Designing a minibinder for a bacterial prolyl isomerase

A site that mixes greasy side chains with charges and exposed backbone poses a chemical problem: a binder must cover the nonpolar surface without stranding polar groups away from water. Here that site belongs to peptidyl-prolyl cis-trans isomerase C from Poriferisphaera corsica, and the binder is a helical, 91-residue miniprotein. All structures and binding outcomes are computed, not measured.

Target sequence: MARAVASHILVSTEAEALELKKEIDAGVSSFADLAKQKSQCPSGRAGGSLGEFGQGDMVPEFDAVVFGDIELGKVSEPVKTQFGYHLLIVEKRIG

Starting binder sequence: SRREAEEIARRIAARLEEIYEETKGPAVLQGYEVGKLVELVKPGEVDRAEREAEELLDRMERFYRRKGDRRLVEKVREIRRLAREHFRALR

This is the structural model for those sequences.
């Protein structure tokens, strides 16, 4: 059964999400630091950590990214939910 | 009443904060989402917000049951009871 370790940042707008992704991709800021500074979710206090979880533990939009083809350590394109835009990063896939 | 719903919302927020302090994992995001549904529900949207909150609480409870964390399961169940009271008070 596939499992993963991942983190996220939740912001209100796509433009903000894209700006944060740009900063992380350029090495200007770390994902964890921006999660602490900008994320609307309390997981931001822990650098955006969602810990370890399996397929089906999250909403399908997250599963598609986390268990898809994105390279470990790369920040996803923004993922929209009714609560805003999420940036995802996968640290580890297990199984 | 609105005053009752606001009091219950504060109790929900306090219980969610306990979860955030005790754990990492998808339940922190799902808890945040429940909190926003409670905080931002508009007149005429109560039935939809309650259904969405129940679905998120089901995912949270399932997650902690799989981990064998009975204490966090009970905290999720308490939040569910409060959320039901909250939405009922708004009707």
């Amino acid at each position: 059964m596939a499992r993963a370790v991942a983190s996220h940042i939740l912001v209100s707008t796509e433009a903000e999400a894209l700006e944060l992704k740009k900063e992380i991709d350029a090495g200007v800021s770390s994902f964890a630091d921006l999660a602490k500074q900008k994320s609307q979710c309390p997981s931001g206090r822990a650098g955006g950590s969602l810990g370890e979880f399996g397929q089906g533990d999250m909403v399908p939009e997250f599963d598609a990214v986390v268990f898809g083809d994105i390279e470990l350590g790369k920040v996803s394109e923004p993922v929209k939910t009714q609560f805003g835009y999420h940036l995802l990063i996968v640290e580890k896939r297990i199984g | 009443s609105r005053r009752e719903a606001e009091e219950i919302a504060r109790r929900i927020a306090a219980r969610l904060e306990e979860i955030y302090e005790e754990t990492k994992g998808p339940a922190v995001l799902q808890g945040y989402e429940v909190g926003k549904l409670v905080e931002l529900v508009k007149p005429g949207e109560v039935d939809r917000a309650e259904r969405e909150a129940e679905e998120l609480l089901d995912r949270m409870e399932r997650f902690y049951r799989r981990k064998g964390d009975r204490r966090l399961v009970e905290k999720v169940r308490e939040i569910r009871r409060l959320a039901r009271e909250h939405f009922r008070a708004l009707r």

Each mutant is made from the best design so far, and its mutations are carried forward only if predicted binding improves.

1. If E55R is introduced, predicted binding is essentially unchanged. Neither glutamate nor arginine at this position in the binder's helix 3 makes a lasting contact with the target, which probably explains why reversing the charge matters so little.

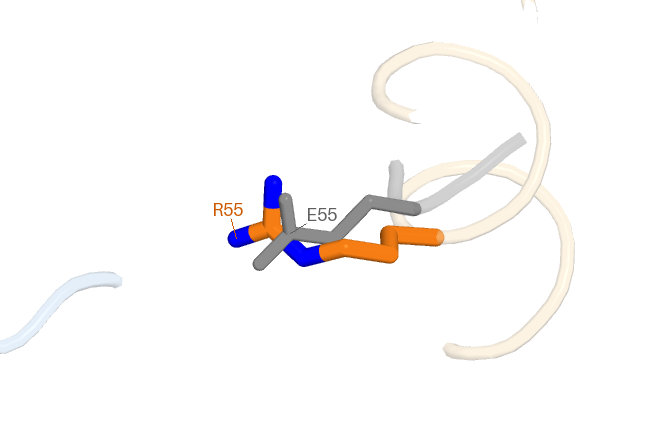
E55R, with no target residue near enough to draw; close-ups show old side chains in gray, new ones in orange and target residues in blue. The close-ups each come from a single predicted structure, whose polar contacts are dashed; the text counts only contacts that most of the models share.

2. After L29F and E33M, both in helix 2, modelled binding improves. Phe29 keeps the leucine's contacts with the target's His8, Cys41, Phe62 and His86, and adds Leu50 and Met58. Met33 lies against target Phe83, as the glutamate does, and also reaches Met58. A fuller pocket and less charge beside nonpolar surface are plausible reasons, though the two contributions cannot be separated. Both mutations are kept.

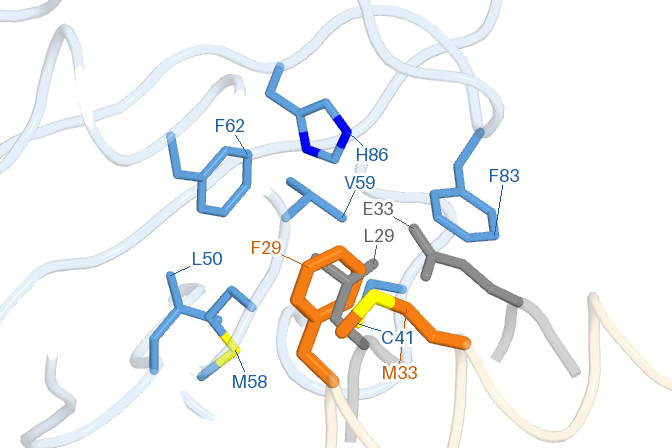
L29F and E33M among target residues including Leu50, Met58, Phe62 and Phe83.

3. Relative to the best design so far, Y32G sharply lowers predicted affinity. The binder's Tyr32 spreads from helix 2 across target Leu10, Cys41, Pro42 and Phe83, whereas glycine only grazes Pro42. Neighbouring contacts shift too, with binder Lys36 leaving target Phe83. The likely cost is lost packing, perhaps compounded by glycine's tendency to loosen helices.

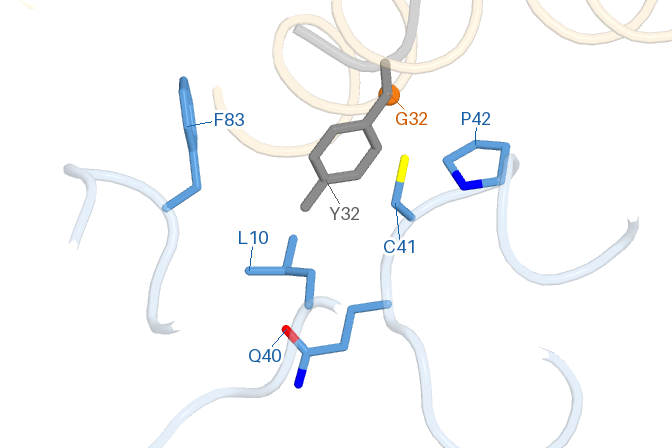
Y32G beside target Leu10, Gln40, Cys41, Pro42 and Phe83.

4. The G25Y mutant is computed to bind far less strongly than the best design so far. Gly25, in the binder loop before helix 2, skims target Ser49, Leu50 and Gly51. Tyrosine presses against all three and Ala46, so more contact need not mean a better fit. The ring may crowd this close approach, or the loop may need a small residue to hold its shape.

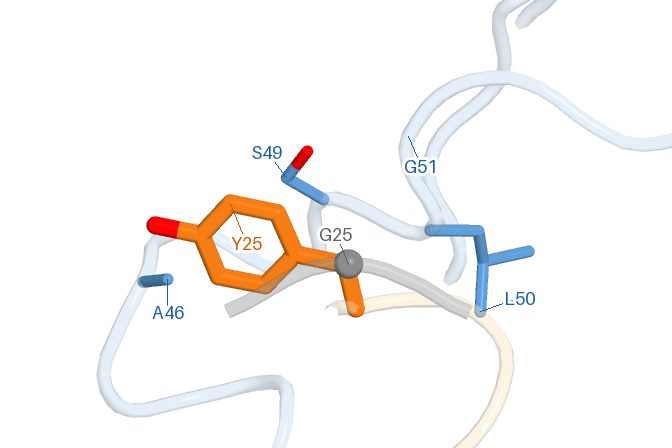
G25Y beside target Ala46, Ser49, Leu50 and Gly51.

5. Given Y20V and L56K, the mutant is expected to fall short of the best design so far. In helix 1, Val20 retains the tyrosine's contact with target Pro42 and adds Arg45. In helix 3, Lys56 loses the leucine's faint touch on target Asp57. These contacts do not readily explain the decline, and either mutation could be responsible.

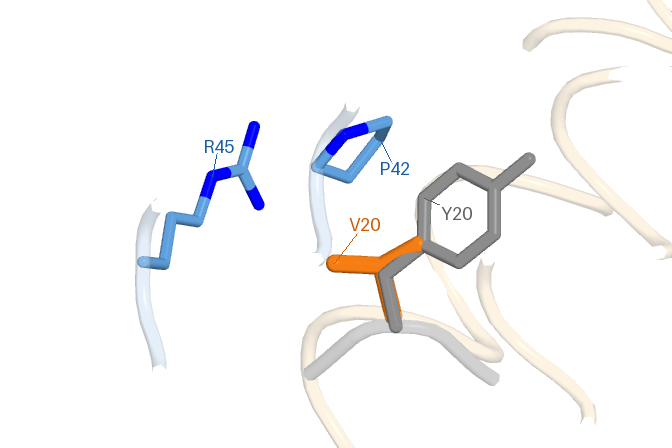
Y20V beside target Pro42 and Arg45.

6. The E17D mutant should, by prediction, bind about as well as the best design so far. Glu17 in helix 1 forms a salt bridge with target Arg45, which the shorter aspartate loses. The bridge seems to be worth little, as is common when water competes for both charges. Glu17 stays.

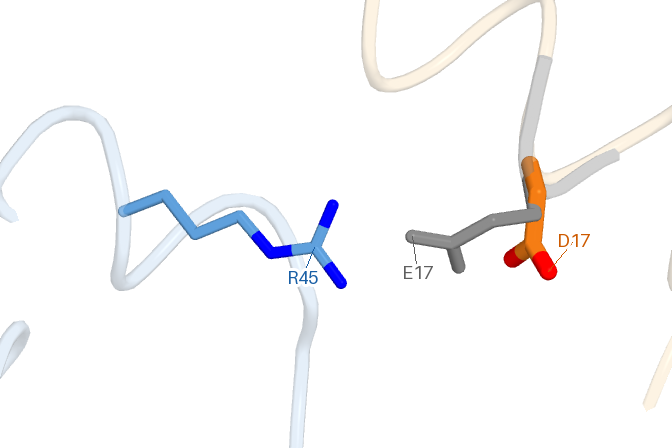
E17D beside target Arg45.

7. If T23R is introduced, the prediction is stronger binding. Thr23, in the loop after helix 1, has no stable target partner, while arginine brushes target Arg45 and Ala46. Meanwhile, binder Lys24 comes off Ala46. Such light contacts leave the gain unexplained, particularly with two positive side chains near each other. Arg23 is carried forward.

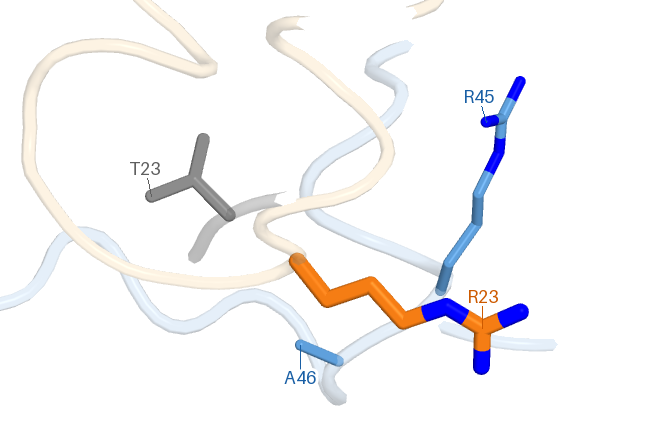
T23R near target Arg45 and Ala46, with the old binder laid onto the new pose.

8. After A9L, K24G and G25S, computed binding improves. Position 9 in helix 1 stays out of contact. Unlike the lysine, Gly24 lightly meets target Ala46 and the stretch from Ser49 to Gly51, and Ser25 adds Ser49 to the glycine's glancing contacts. Binder Arg23 settles onto target Ala46, while binder Tyr32 leaves target Phe83. The loop may fit more comfortably, but no single mutation can take the credit. All three are kept.

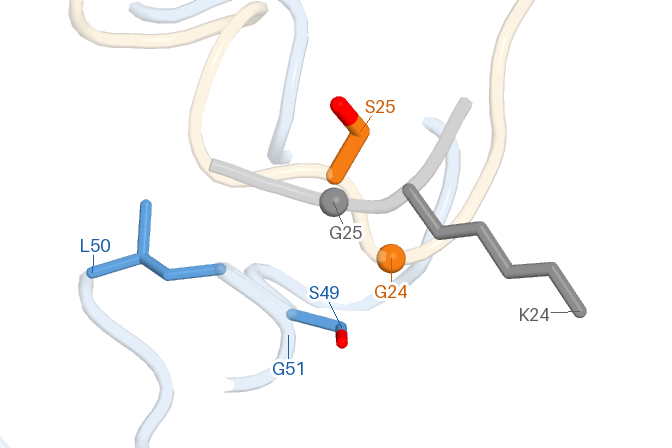
K24G and G25S beside target Ser49, Leu50 and Gly51.

9. Against the best design so far, F29Y with L37E greatly lowers predicted affinity. Tyr29 keeps the phenylalanine's partners and picks up target Met58, but brings a hydroxyl into a largely nonpolar pocket. Farther along helix 2, Glu37 gives up the leucine's packing against target Phe83, and binder Glu52 loses its hydrogen bond to target Gln82. Either burying the hydroxyl or replacing the leucine with a charge could be costly.

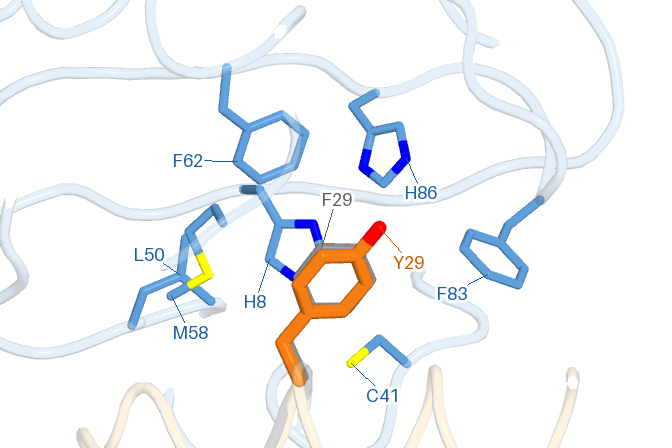
F29Y among target residues including His8, Cys41, Met58, Phe62 and His86.

10. The mutant carrying Y20F and Q30M is modelled to bind about as strongly as the best design so far. Phe20 still rests on target Pro42, suggesting that the hydroxyl is dispensable. In helix 2, Met30 exchanges the glutamine's hydrogen bond to the target's Asp57 backbone for packing against Asp57 and Met58, possibly an even trade. Neither mutation is kept.

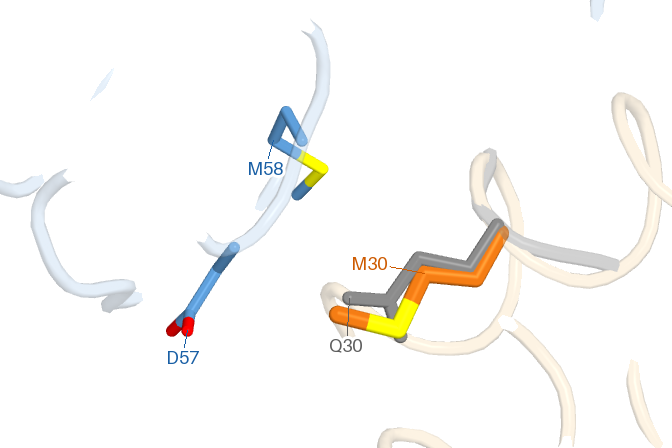
Q30M beside target Asp57 and Met58.

11. Given Y20V, Q30Y and Y32E, binding is expected to fall far below that of the best design so far. Val20 still meets target Pro42, and Tyr30 preserves the bond to the target's Asp57 backbone. Glu32 gains hydrogen bonds to target Ser43 but abandons Leu10 and Gln40, while binder Arg23 and Val28 lose their packing. The new polar bonds may not repay the lost aromatic cover, although all three mutations could contribute.

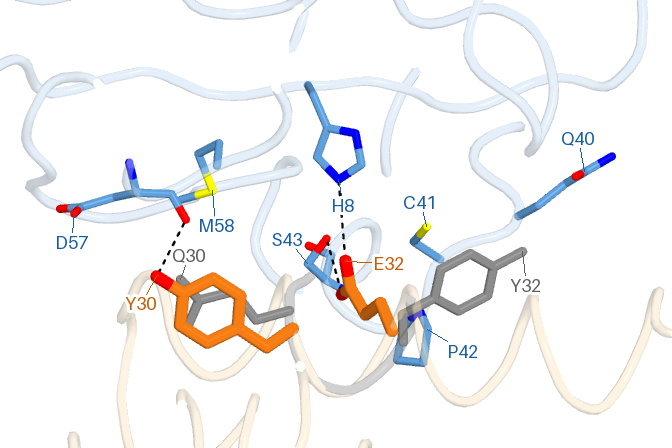
Y32E and Q30Y with target residues including Gln40, Pro42, Ser43 and Asp57.

12. The mutant with M33Y, K42P and R88E is predicted to bind far less avidly. Met33 nestles among target Met58, Val59 and Phe83; tyrosine loses Met58 but forms hydrogen bonds to Thr81 and His86. Its rigid ring may suit this space poorly. Binder positions 42, in a loop, and 88, in helix 4, make no steady target contact before or after, yet could affect the fold.

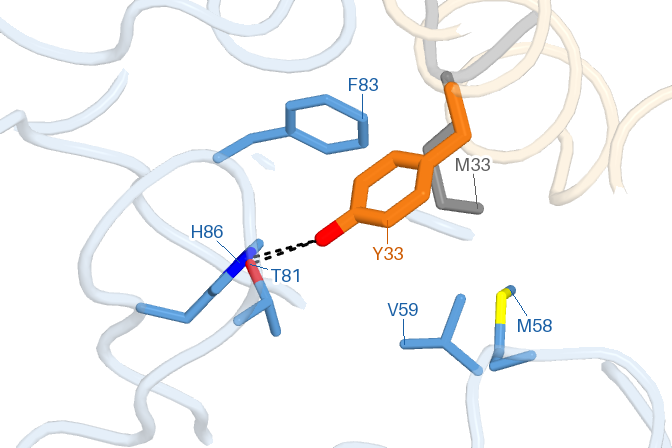
M33Y among target Met58, Val59, Thr81, Phe83 and His86.

13. If L37M is introduced, the computed verdict is little change. Methionine only brushes target Gln82 and Phe83, where leucine packs against Phe83, but binder Tyr32 now reaches that ring and may compensate. Binder Glu52 again loses its bond to target Gln82, so that loss alone is unlikely to explain mutant 9. Leu37 stays.

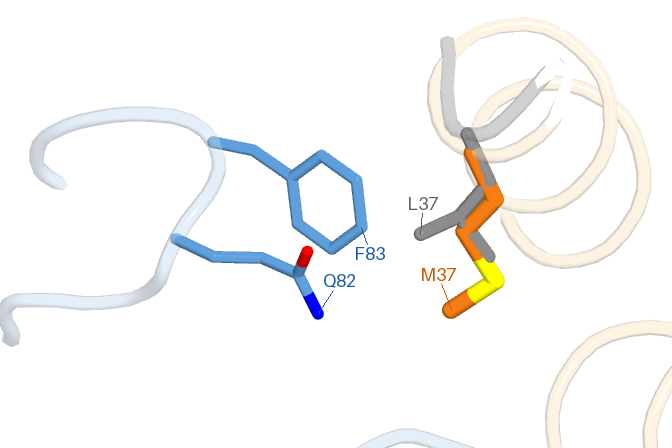
L37M beside target Gln82 and Phe83.

14. After P26E and Y32L, predicted binding deteriorates severely. Beforehand, Pro26 at the start of helix 2 sits lightly against target Leu50, Glu52, Phe53 and Met58, and binder Tyr32 covers the patch around target Pro42. The mutant cannot be placed reliably on the target, so its contacts are unknown. Losing the ring would fit the result for Y32G, but losing the proline may also matter.

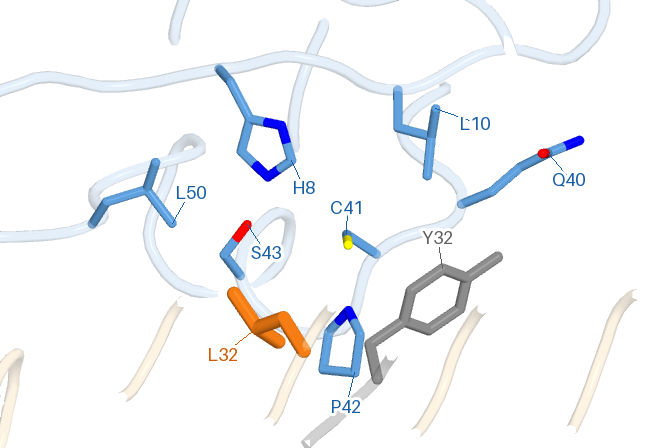
Y32L with target residues including Leu10, Gln40, Cys41 and Pro42.

15. With the best design so far as the baseline, Q30N and M33Q lower modelled affinity. Asn30 maintains the hydrogen bond to the target's Asp57 backbone. Gln33 keeps target Phe83 but loses Met58 and Val59. Glutamine is close to methionine in size, so its polarity is a plausible cause, though this pair does not isolate it.

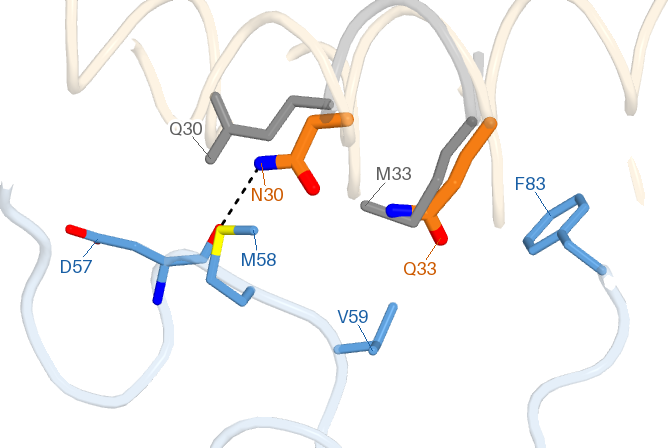
M33Q and Q30N beside target Asp57, Met58, Val59 and Phe83.

16. The mutant combining R23K, F29P and M33L is computed to bind much less strongly. Lys23 loosens the contact with target Ala46, and Leu33 retains only target Phe83. Pro29 no longer reaches target His8, Phe62 or His86. An underfilled pocket is a likely contributor, and proline, lacking a backbone NH, may also disturb helix 2.

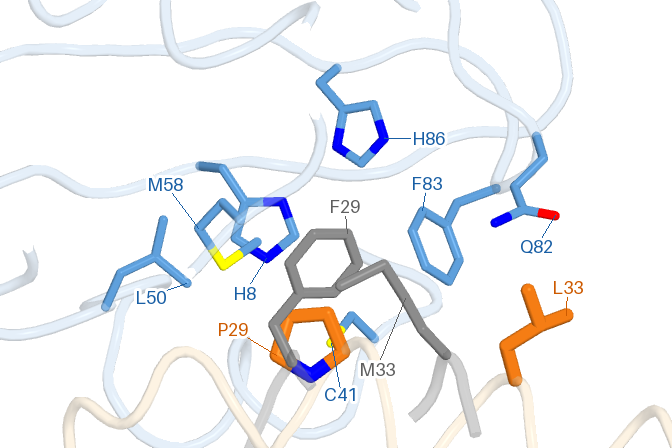
F29P and M33L among target residues including His8, Met58, Phe83 and His86.

The best design overall is mutant 8, which carries A9L, T23R, K24G, G25S, L29F and M33 from the E33M mutation. It is predicted to bind far better than the starting design, and its interface is modelled with confidence.

Final binder sequence: SRREAEEILRRIAARLEEIYEERGSPAVFQGYMVGKLVELVKPGEVDRAEREAEELLDRMERFYRRKGDRRLVEKVREIRRLAREHFRALR

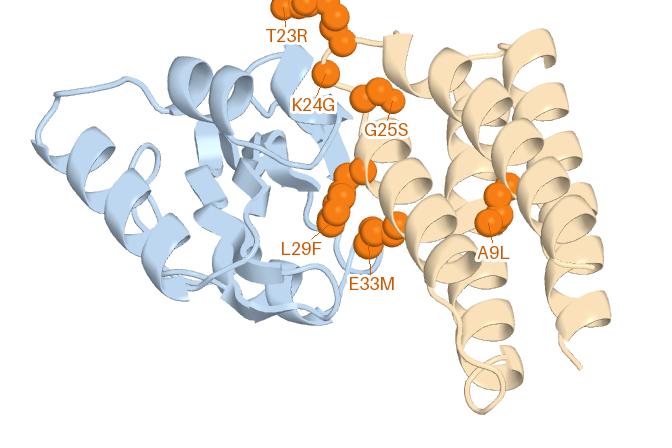
The final complex, with the target pale blue, the binder pale orange and side chains that differ from the start as orange spheres.

The predictions favor an interface carried by a largely nonpolar face of binder helix 2. Phe29 fills the pocket lined by target His8, Cys41, Leu50, Phe62 and His86, and flexible Met33 spans target Met58, Val59 and Phe83, though neither position is tested alone. The clearest single case is for the broad ring of Tyr32 over target Leu10 and Pro42. Around this core, binder Tyr20 and Val28 cover target Pro42, and binder Lys36 and Leu37 flank target Phe83. In the preceding loop, the predictions favor arginine at 23 and small residues at 24 and 25.

The polar contacts of binder Glu17, Gln30 and Glu52 appear more negotiable. What the predictions discourage is a bulky ring at 25 or removal of the ring at 32. With less certainty, because the mutations come in groups, they also argue against a hydroxyl or proline at 29, polar or less adaptable side chains at 33, and a negative charge at 37.